# Nanobody Side Chains at the Surface of a Fido Domain

The target was a Fido domain-containing protein from Actinomycetes.

Target sequence: MTEYLDANDVIQIAEITLGGRVGVRDWGLLQSAVARPQASVFGEDAYPTLFDKAAALLHSVSSNHSLVDGNKRTGWASAAVFLHINGHPLKEPLDEDAAEEFVLAVAQSQLSNPEIANRLRLFVA

Starting nanobody, numbered sequentially along the chain: QLQLVESGGGLVQAGGSMRLSCAASRNVSFYAVGWHRQAPGKQRELVAKIKLSKLTYADSVKGRFTISRDNTKNTVYLQMNSLKVEDTAVYYCAAKPFWMGLRYWGQGTQVTVSS

Co-folded model of the target and the binder:
């Protein structure tokens, strides 16, 4: 059974990541981003694999500007937590430069969701 | 910023028991949390860790020590039974967010096991 994050989880993750309080610019966008992994189309999951779901979460949080600041870092952290609680922790050591370049490309919508999902597989153990 | 405060250390006779507590300044559900120790002249070593539901113990403490967590109190515990003189060390609580390399440390609590 897949474990999902809610908006409060993402805010907590953002606060940990940024080291302080996090401003929410648009609660509707935050709720939409958090719900995206569970979206359905014609009664089927729009994002069928765990990595498709993580990719949707990463893209939505990093690019839709629901937070005042830290959208890219929070998007990455949220996707990482989602994968971790579903059995796919990050590699140690993490190639942080590669992760940063990857998240930037995602936030600029340079990658399709399947491409994001495939790239995410390369960061997990 | 996460703060960790250890308590419960002190002097105990070999064969005795002691429980350490680590109070965290916030919920630690998204952290790997645990205990490390450093004996005089030795390097700091992992004693026990909780990561999600997985528990990890150093071989030297398996069967004697039990790590647990109460998320409603933001507290991590180390129950130490059948204590040995070689368990004498400063015990540090540690927490590391799943997605970050930065580990947070408490100030430490001394455990001294006398023969």
């Amino acid at each position: 059974m897949t474990e999902y994050l809610d908006a409060n989880d993402v805010i907590q993750i953002a606060e940990i990541t940024l080291g302080g309080r996090v401003g929410v610019r648009d609660w509707g966008l935050l709720q939409s981003a958090v719900a995206r992994p569970q979206a359905s189309v014609f009664g089927e999951d729009a994002y069928p694999t765990l990595f498709d779901k993580a990719a949707a979460l990463l893209h939505s949080v990093s690019s839709n500007h629901s937070l005042v600041d830290g959208n890219k870092r929070t998007g990455w952290a949220s996707a990482a937590v989602f994968l971790h609680i579903n059995g796919h922790p990050l590699k140690e050591p993490l190639d942080e430069d590669a992760a940063e370049e990857f998240v930037l490309a995602v936030a600029q919508s340079q990658l399709s969701n399947p491409e994001i999902a495939n790239r995410l597989r390369l960061f997990v153990a | 910023q996460l703060q960790l405060v250890e308590s419960g250390g002190g002097l105990v006779q070999a064969g005795g028991s002691m429980r350490l507590s680590c109070a965290a300044s916030r919920n630690v559900s998204f952290y790997a949390v645990g205990w490390h120790r450093q004996a005089p002249g030795k390097q700091r070593e992992l004693v026990a860790k909780i990561k999600l539901s997985k528990l990890t113990y150093a071989d030297s403490v398996k069967g004697r020590f039990t790590i647990s967590r109460d998320n409603t109190k933001n507290t991590v515990y180390l129950q130490m039974n059948s204590l040995k003189v070689e368990d004498t060390a400063v015990y540090y609580c540690a927490a590391k967010p799943f997605w970050m390399g930065l580990r947070y440390w408490g100030q430490g609590t001394q455990v001294t096991v006398s023969s």

All structures, and all judgments of whether a swap raised, lowered or preserved binding, were computed rather than measured.

## CDR3 beside target H84 and L94

Round 1 made the swap F98L in the binder's CDR3 loop, where the phenylalanine had rested against target H84. Predicted binding was far weaker than for the starting sequence, which remained the parent. The variant could not be placed reliably on the target, so no contacts were available to explain the loss.

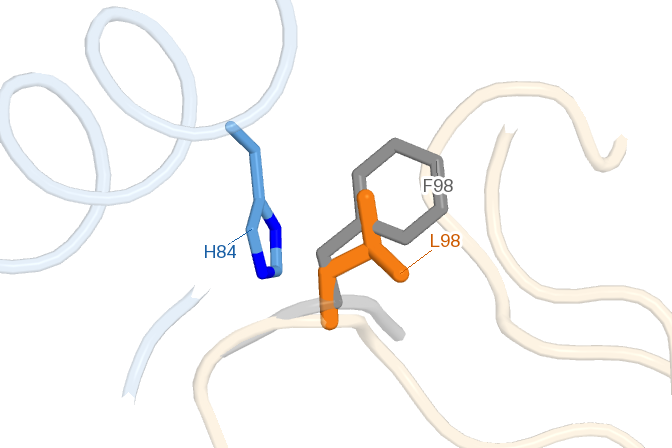
F98L beside target H84, with the old side chain in gray, the new one in orange and target residues in blue. Dashes in these pictures mark polar contacts in a single prediction; the text goes by what most predictions agree on, which may be fewer bonds.

Round 2 introduced G101N at a CDR3 glycine that had no steady contact with the target. The swap greatly boosted modelled binding and was carried into the parent sequence. The asparagine lay against target P93 and L94 and formed hydrogen bonds to the L94 backbone and to E96. Its amide probably anchored CDR3 to polar groups that glycine could not reach.

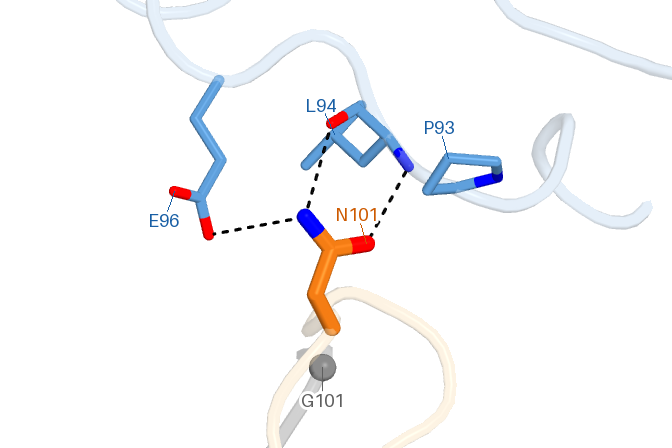
G101N with target P93, L94 and E96.

Round 3 applied F98H to the binder ring lying against target H84. Binding was expected to weaken sharply, and the swap was dropped. Histidine still touched H84 and added a hydrogen bond to it. That bond may have been too little to repay the cost of stripping water from a more polar ring.

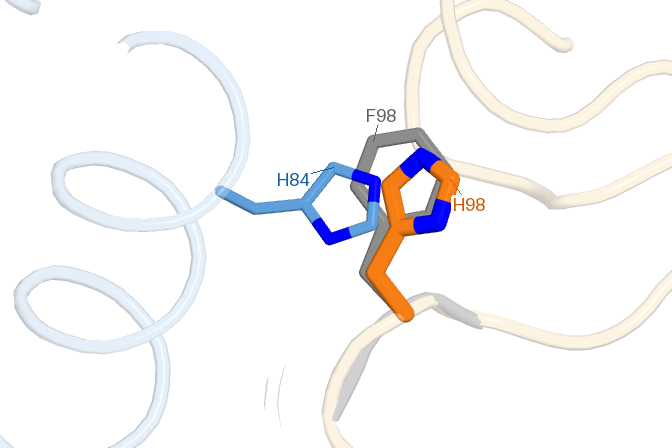
F98H next to target H84.

Round 4 repeated F98L at the target H84 contact, now with N101 in the binder. Computed binding held about steady, and the parent sequence kept F98. Leucine settled against H84 in place of the ring. The contrast with round 1 suggested that the extra hold from N101 made a smaller hydrophobic residue tolerable.

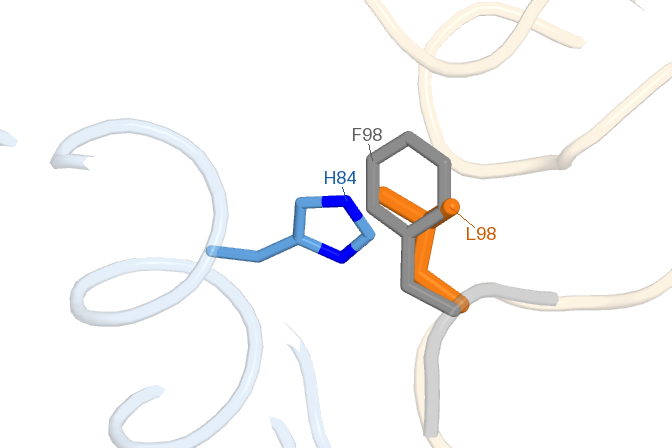
F98L alongside target H84.

## CDR1 and CDR3 around target I16

In round 5, Y31I replaced a CDR1 tyrosine that leaned on target I16. Predicted binding afterward was weaker, so tyrosine stayed. Isoleucine only grazed I16, and neighboring contacts shifted: binder R26 and F30 left I16, while binder N27 took over from F30 at target Q12. A side chain branched close to the backbone may have fitted this loop poorly.

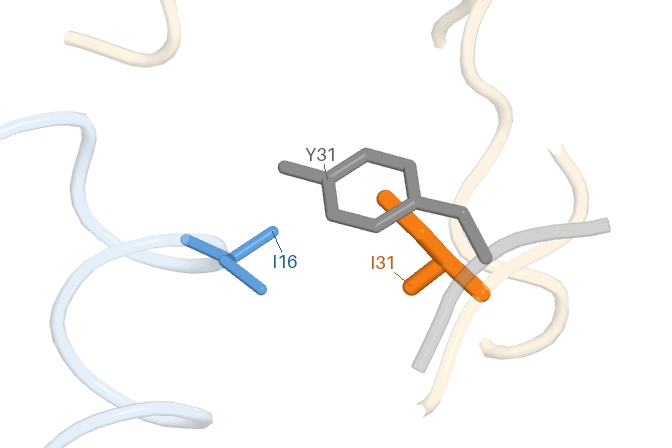
Y31I near target I16.

Round 6 used M100G to remove a CDR3 side chain that merely brushed target I16 and T17. Modelled binding fell far below that of the parent sequence, which was retained. Glycine made faint contact with target L94, while binder P97 lost target I16, and binder W99 and N101 lost their hydrogen bonds to target T17 and E96, respectively. Glycine's flexibility probably loosened the loop that positioned them.

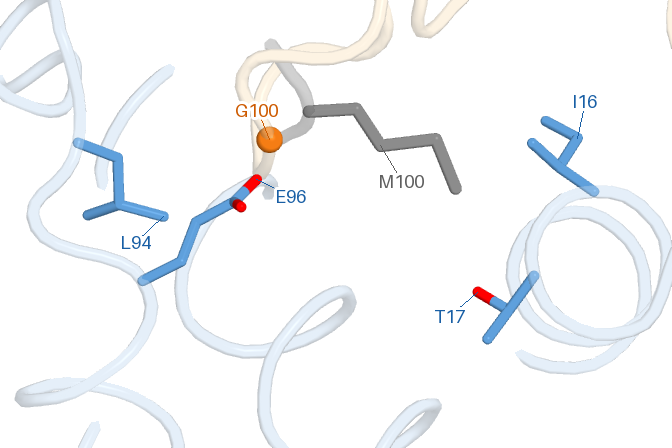
M100G among target I16, T17, L94 and E96.

Round 7 combined K96H and W99F in CDR3. The lysine had formed a salt bridge with target E92, and the tryptophan had nestled among target I13, I16, A77 and V81 while hydrogen bonding to T17. Together the swaps severely impaired predicted binding and were discarded. Phenylalanine kept the hydrophobic contacts without the hydrogen bond, histidine found no steady partner, and binder R26 left target I16. Either lost polar interaction could have contributed.

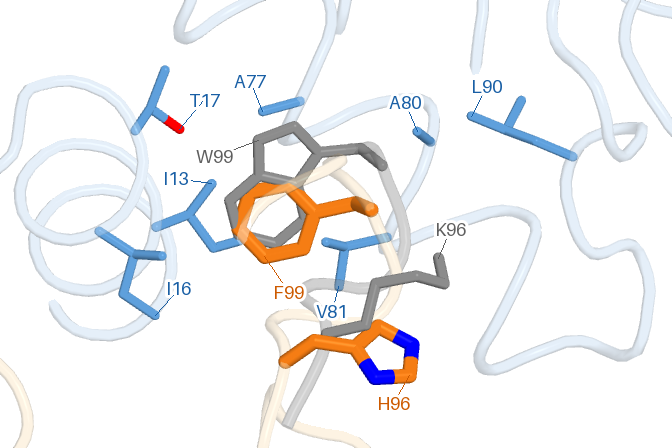
W99F and K96H with target I13, I16, T17, A77 and V81.

Round 8 paired R26Y in CDR1 with M100H in CDR3. The arginine had made a salt bridge to target E15 and touched I16, while the methionine had skimmed I16 and T17. Binding was expected to weaken greatly, and neither swap was kept. Tyrosine hydrogen bonded to the backbone of target G19, and histidine lightly touched target L94 and E96. As in round 6, binder W99 traded its bond to target T17 for a backbone bond to target W76. This hinted that methionine helped shape CDR3, although the lost salt bridge may also have mattered.

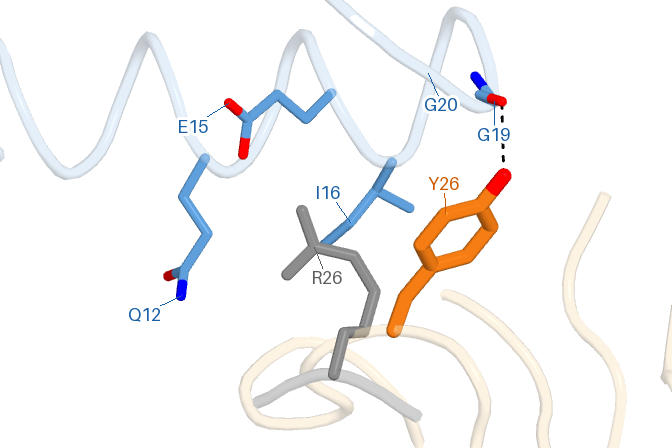
R26Y near target E15, I16 and G19.

Round 9 joined Y31Q, at the binder tyrosine against target I16, with W99F, at the binder tryptophan among target I13, I16, T17, A77 and V81. Computed binding held roughly steady, leaving the parent sequence unchanged. Glutamine maintained the I16 contact, and phenylalanine occupied the tryptophan's site with a backbone hydrogen bond to target W76. This cast suspicion on K96H in round 7, though Y31Q might have offset a cost of W99F here.

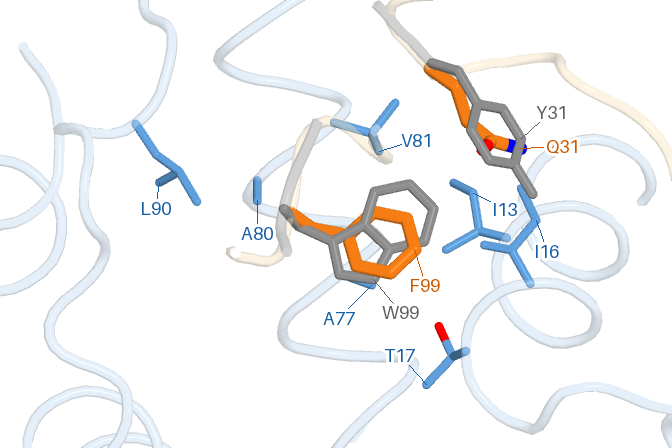
W99F and Y31Q with target I13, I16, T17, A77 and V81.

## CDR2 at target H84 and I85, and the CDR3 proline

Round 10 made R26I in CDR1 and K51Y in CDR2. The arginine had paired with target E15 and touched I16, and the lysine had paired with target E92 and touched H84. Predicted binding afterward was much weaker, and both swaps were set aside. Tyrosine stayed against H84, but isoleucine made no lasting contact. Giving up the salt bridges with nothing in return was a plausible cause, though the effects of the swaps could not be separated.

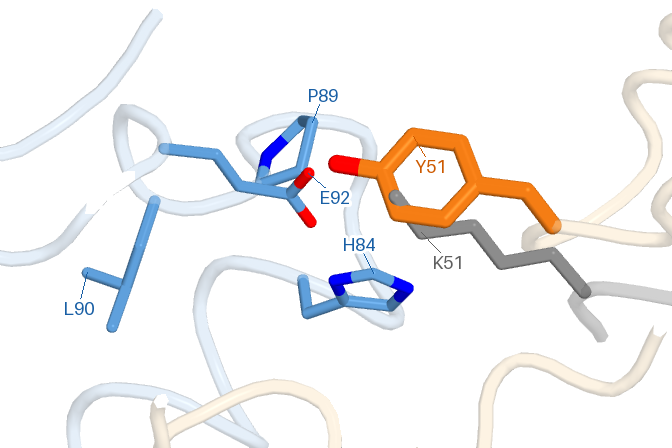
K51Y with target H84, P89, L90 and E92.

Round 11 placed P97W in CDR3, where proline had sat against target I16. Modelled binding was far lower than for the parent sequence, so proline remained. No dependable bound arrangement emerged to explain why. Tryptophan may have been too bulky, or the loop may have needed proline's rigid backbone.

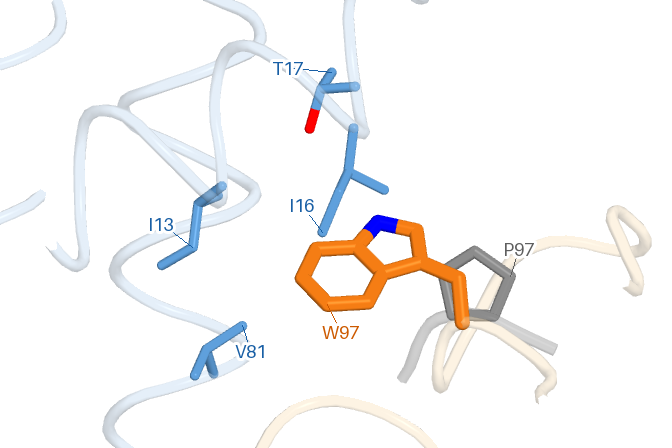
P97W near target I13, I16, T17 and V81.

Round 12 tested L52Y at a CDR2 leucine touching target H84 and I85. The swap boosted predicted binding and entered the parent sequence. Tyrosine kept the I85 contact and formed a hydrogen bond to target E3, although it gave up H84 and binder F30 slipped off target I16. The gain probably came from a ring that could cover hydrophobic surface while extending a hydroxyl to an acidic neighbor.

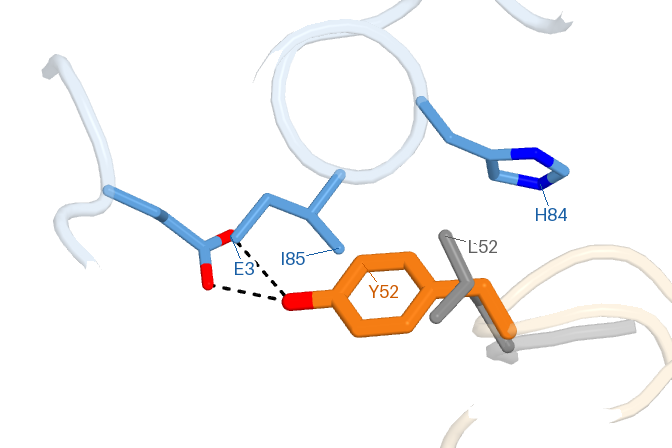
L52Y with target E3, H84 and I85.

## The target helix from D9 to T17

Round 13 applied F30T to the CDR1 ring that spanned target D9, Q12, I13 and V81. Binding was expected to weaken markedly, and phenylalanine was retained. Threonine only brushed target I16 and V81, while binder R26 lost its salt bridge and binder M100 lost contact with target T17. A small polar side chain apparently could not cover so broad a patch.

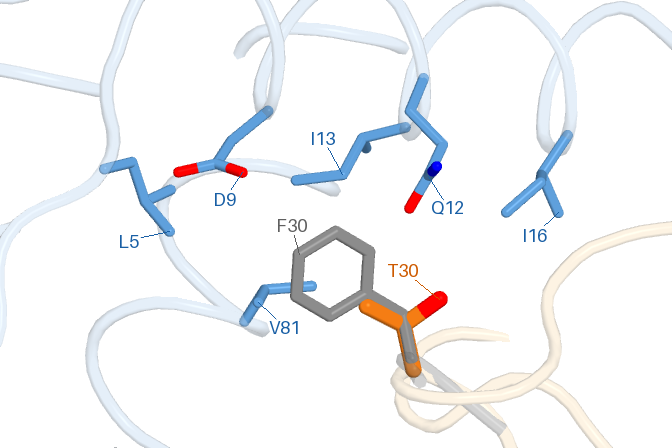
F30T among target D9, Q12, I13, I16 and V81.

Round 14 made R26P, removing the binder arginine that paired with target E15 and lay along I16. Computed binding deteriorated, and the swap was dropped. Proline had no steady target contact, binder F30 regained target I16, and binder M100 left target T17. The loss fitted a useful role for the salt bridge, although proline could also have distorted CDR1.

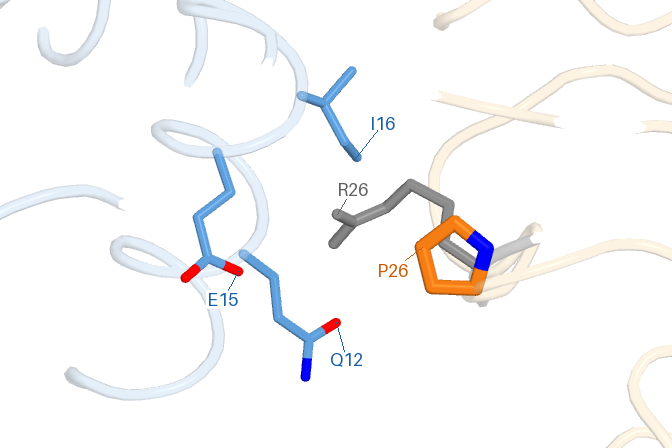
R26P beside target Q12, E15 and I16.

Round 15 introduced W99I at the binder tryptophan that bonded to target T17 and filled the space between I13, I16, A77 and V81. Predicted binding afterward was far weaker, so tryptophan stayed. Isoleucine reached only A77, and binder R26 and K51 lost their salt bridges, despite some new contacts elsewhere. Because phenylalanine had kept the hydrophobic contacts, the site seemed to need a broad aromatic ring.

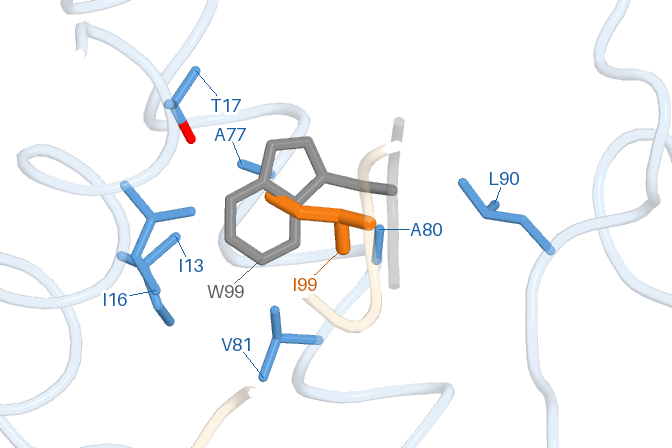
W99I among target I13, I16, T17, A77 and V81.

## Contacts at target Q12 and H84

Round 16 combined S29Q in CDR1 with K51E in CDR2. The serine had lacked a steady partner, whereas the lysine had touched target H84 and paired with E92. Modelled binding was higher than for the parent sequence, and both swaps were carried forward. Glutamine lay against target Q12 and hydrogen bonded to it, while glutamate bonded to H84. Binder F30 also gained target L5, and binder F98 gained target V81. These additions apparently outweighed the lost salt bridge, but neither swap could be credited alone.

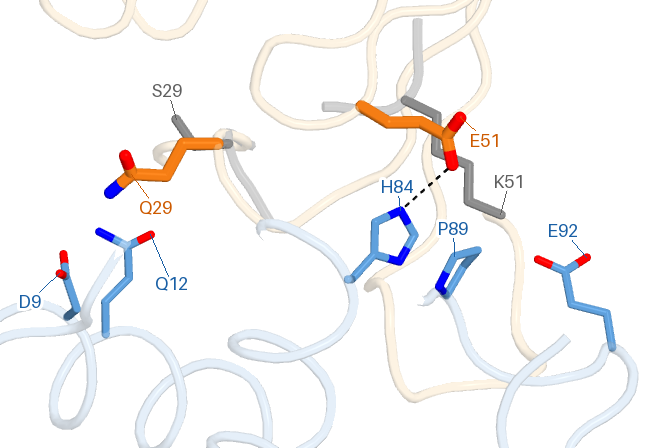
K51E and S29Q with target Q12, H84 and E92.

Round 17 tried F98I at the CDR3 ring that now touched target V81 and H84. The swap impaired predicted binding and was not kept. Isoleucine preserved those contacts, yet binder N101 came away from target P93 and L94 and lost its bond to the L94 backbone. Since leucine had been tolerated in round 4, isoleucine's branching nearer the backbone may have shifted the loop.

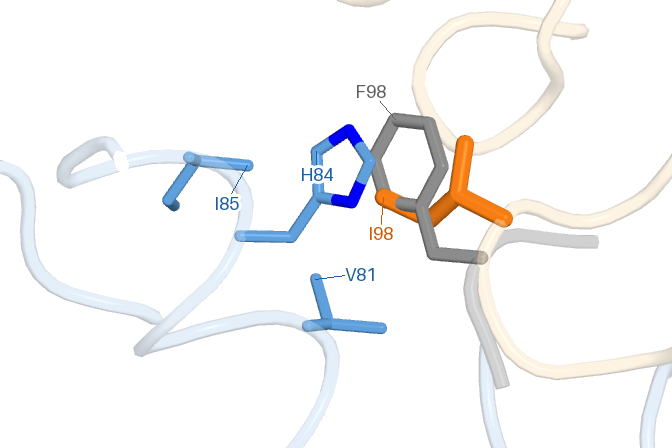
F98I with target V81, H84 and I85.

Round 18 applied E51V to the CDR2 glutamate that hydrogen bonded to target H84. Binding was expected to weaken, and glutamate remained. Valine touched H84 without bonding to it, and binder N101 again lost target P93 and L94. A longer, polar side chain seemed to suit this position better, perhaps by helping to orient the whole nanobody.

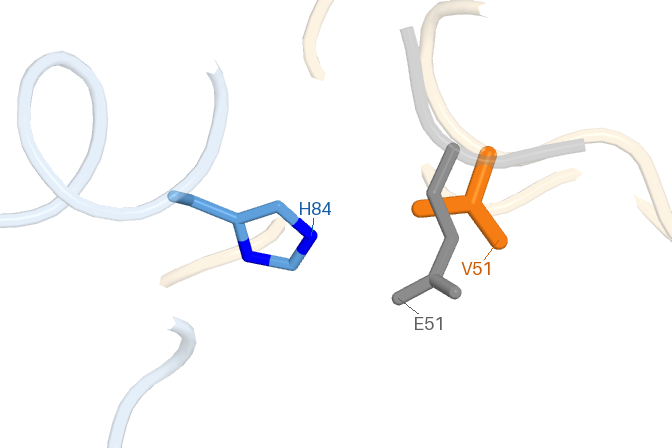
E51V beside target H84.

## The interface as a whole

The best design carried S29Q, K51E, L52Y and G101N. It was predicted to bind far better than the starting nanobody, and its interface was modelled with confidence.

Final sequence: QLQLVESGGGLVQAGGSMRLSCAASRNVQFYAVGWHRQAPGKQRELVAKIEYSKLTYADSVKGRFTISRDNTKNTVYLQMNSLKVEDTAVYYCAAKPFWMNLRYWGQGTQVTVSS

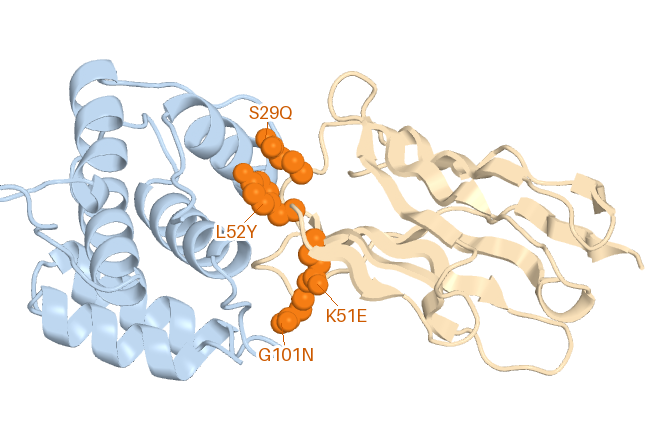
The final complex, with the target in pale blue, the binder in pale orange and side chains that differ from the start as orange spheres.

The predictions favored aromatic binder residues over the target's hydrophobic helical surface. Binder F30 covered target L5, I13 and V81, and binder W99 sat among target I13, I16, A77 and V81. Phenylalanine was tolerated at binder position 99 when paired with Y31Q. Position 98 favored phenylalanine against target V81 and H84, accepting leucine only once N101 was present. Binder Y31, P97 and M100 surrounded target I16, the last two probably also supporting the shape of CDR3.

Around this core, the predictions favored polar side chains that could reach a partner. The clearest cases were binder N101 at target L94 and E96, and binder Y52 at target E3. Binder Q29 and E51 were favored as a pair, facing target Q12 and H84. Positive charges at binder positions 26 and 96 appeared worth keeping opposite target E15 and E92, though position 96 was never changed alone.

The predictions disfavored several kinds of change in the binder: side chains branched near the backbone at 30, 31, 51, 98 and 99, histidine at 98, proline at 26, tryptophan at 97 and glycine at 100. Several of these swaps also disturbed contacts elsewhere, so a suitable side chain had to fit its own patch of the target while leaving the rest of the interface in place.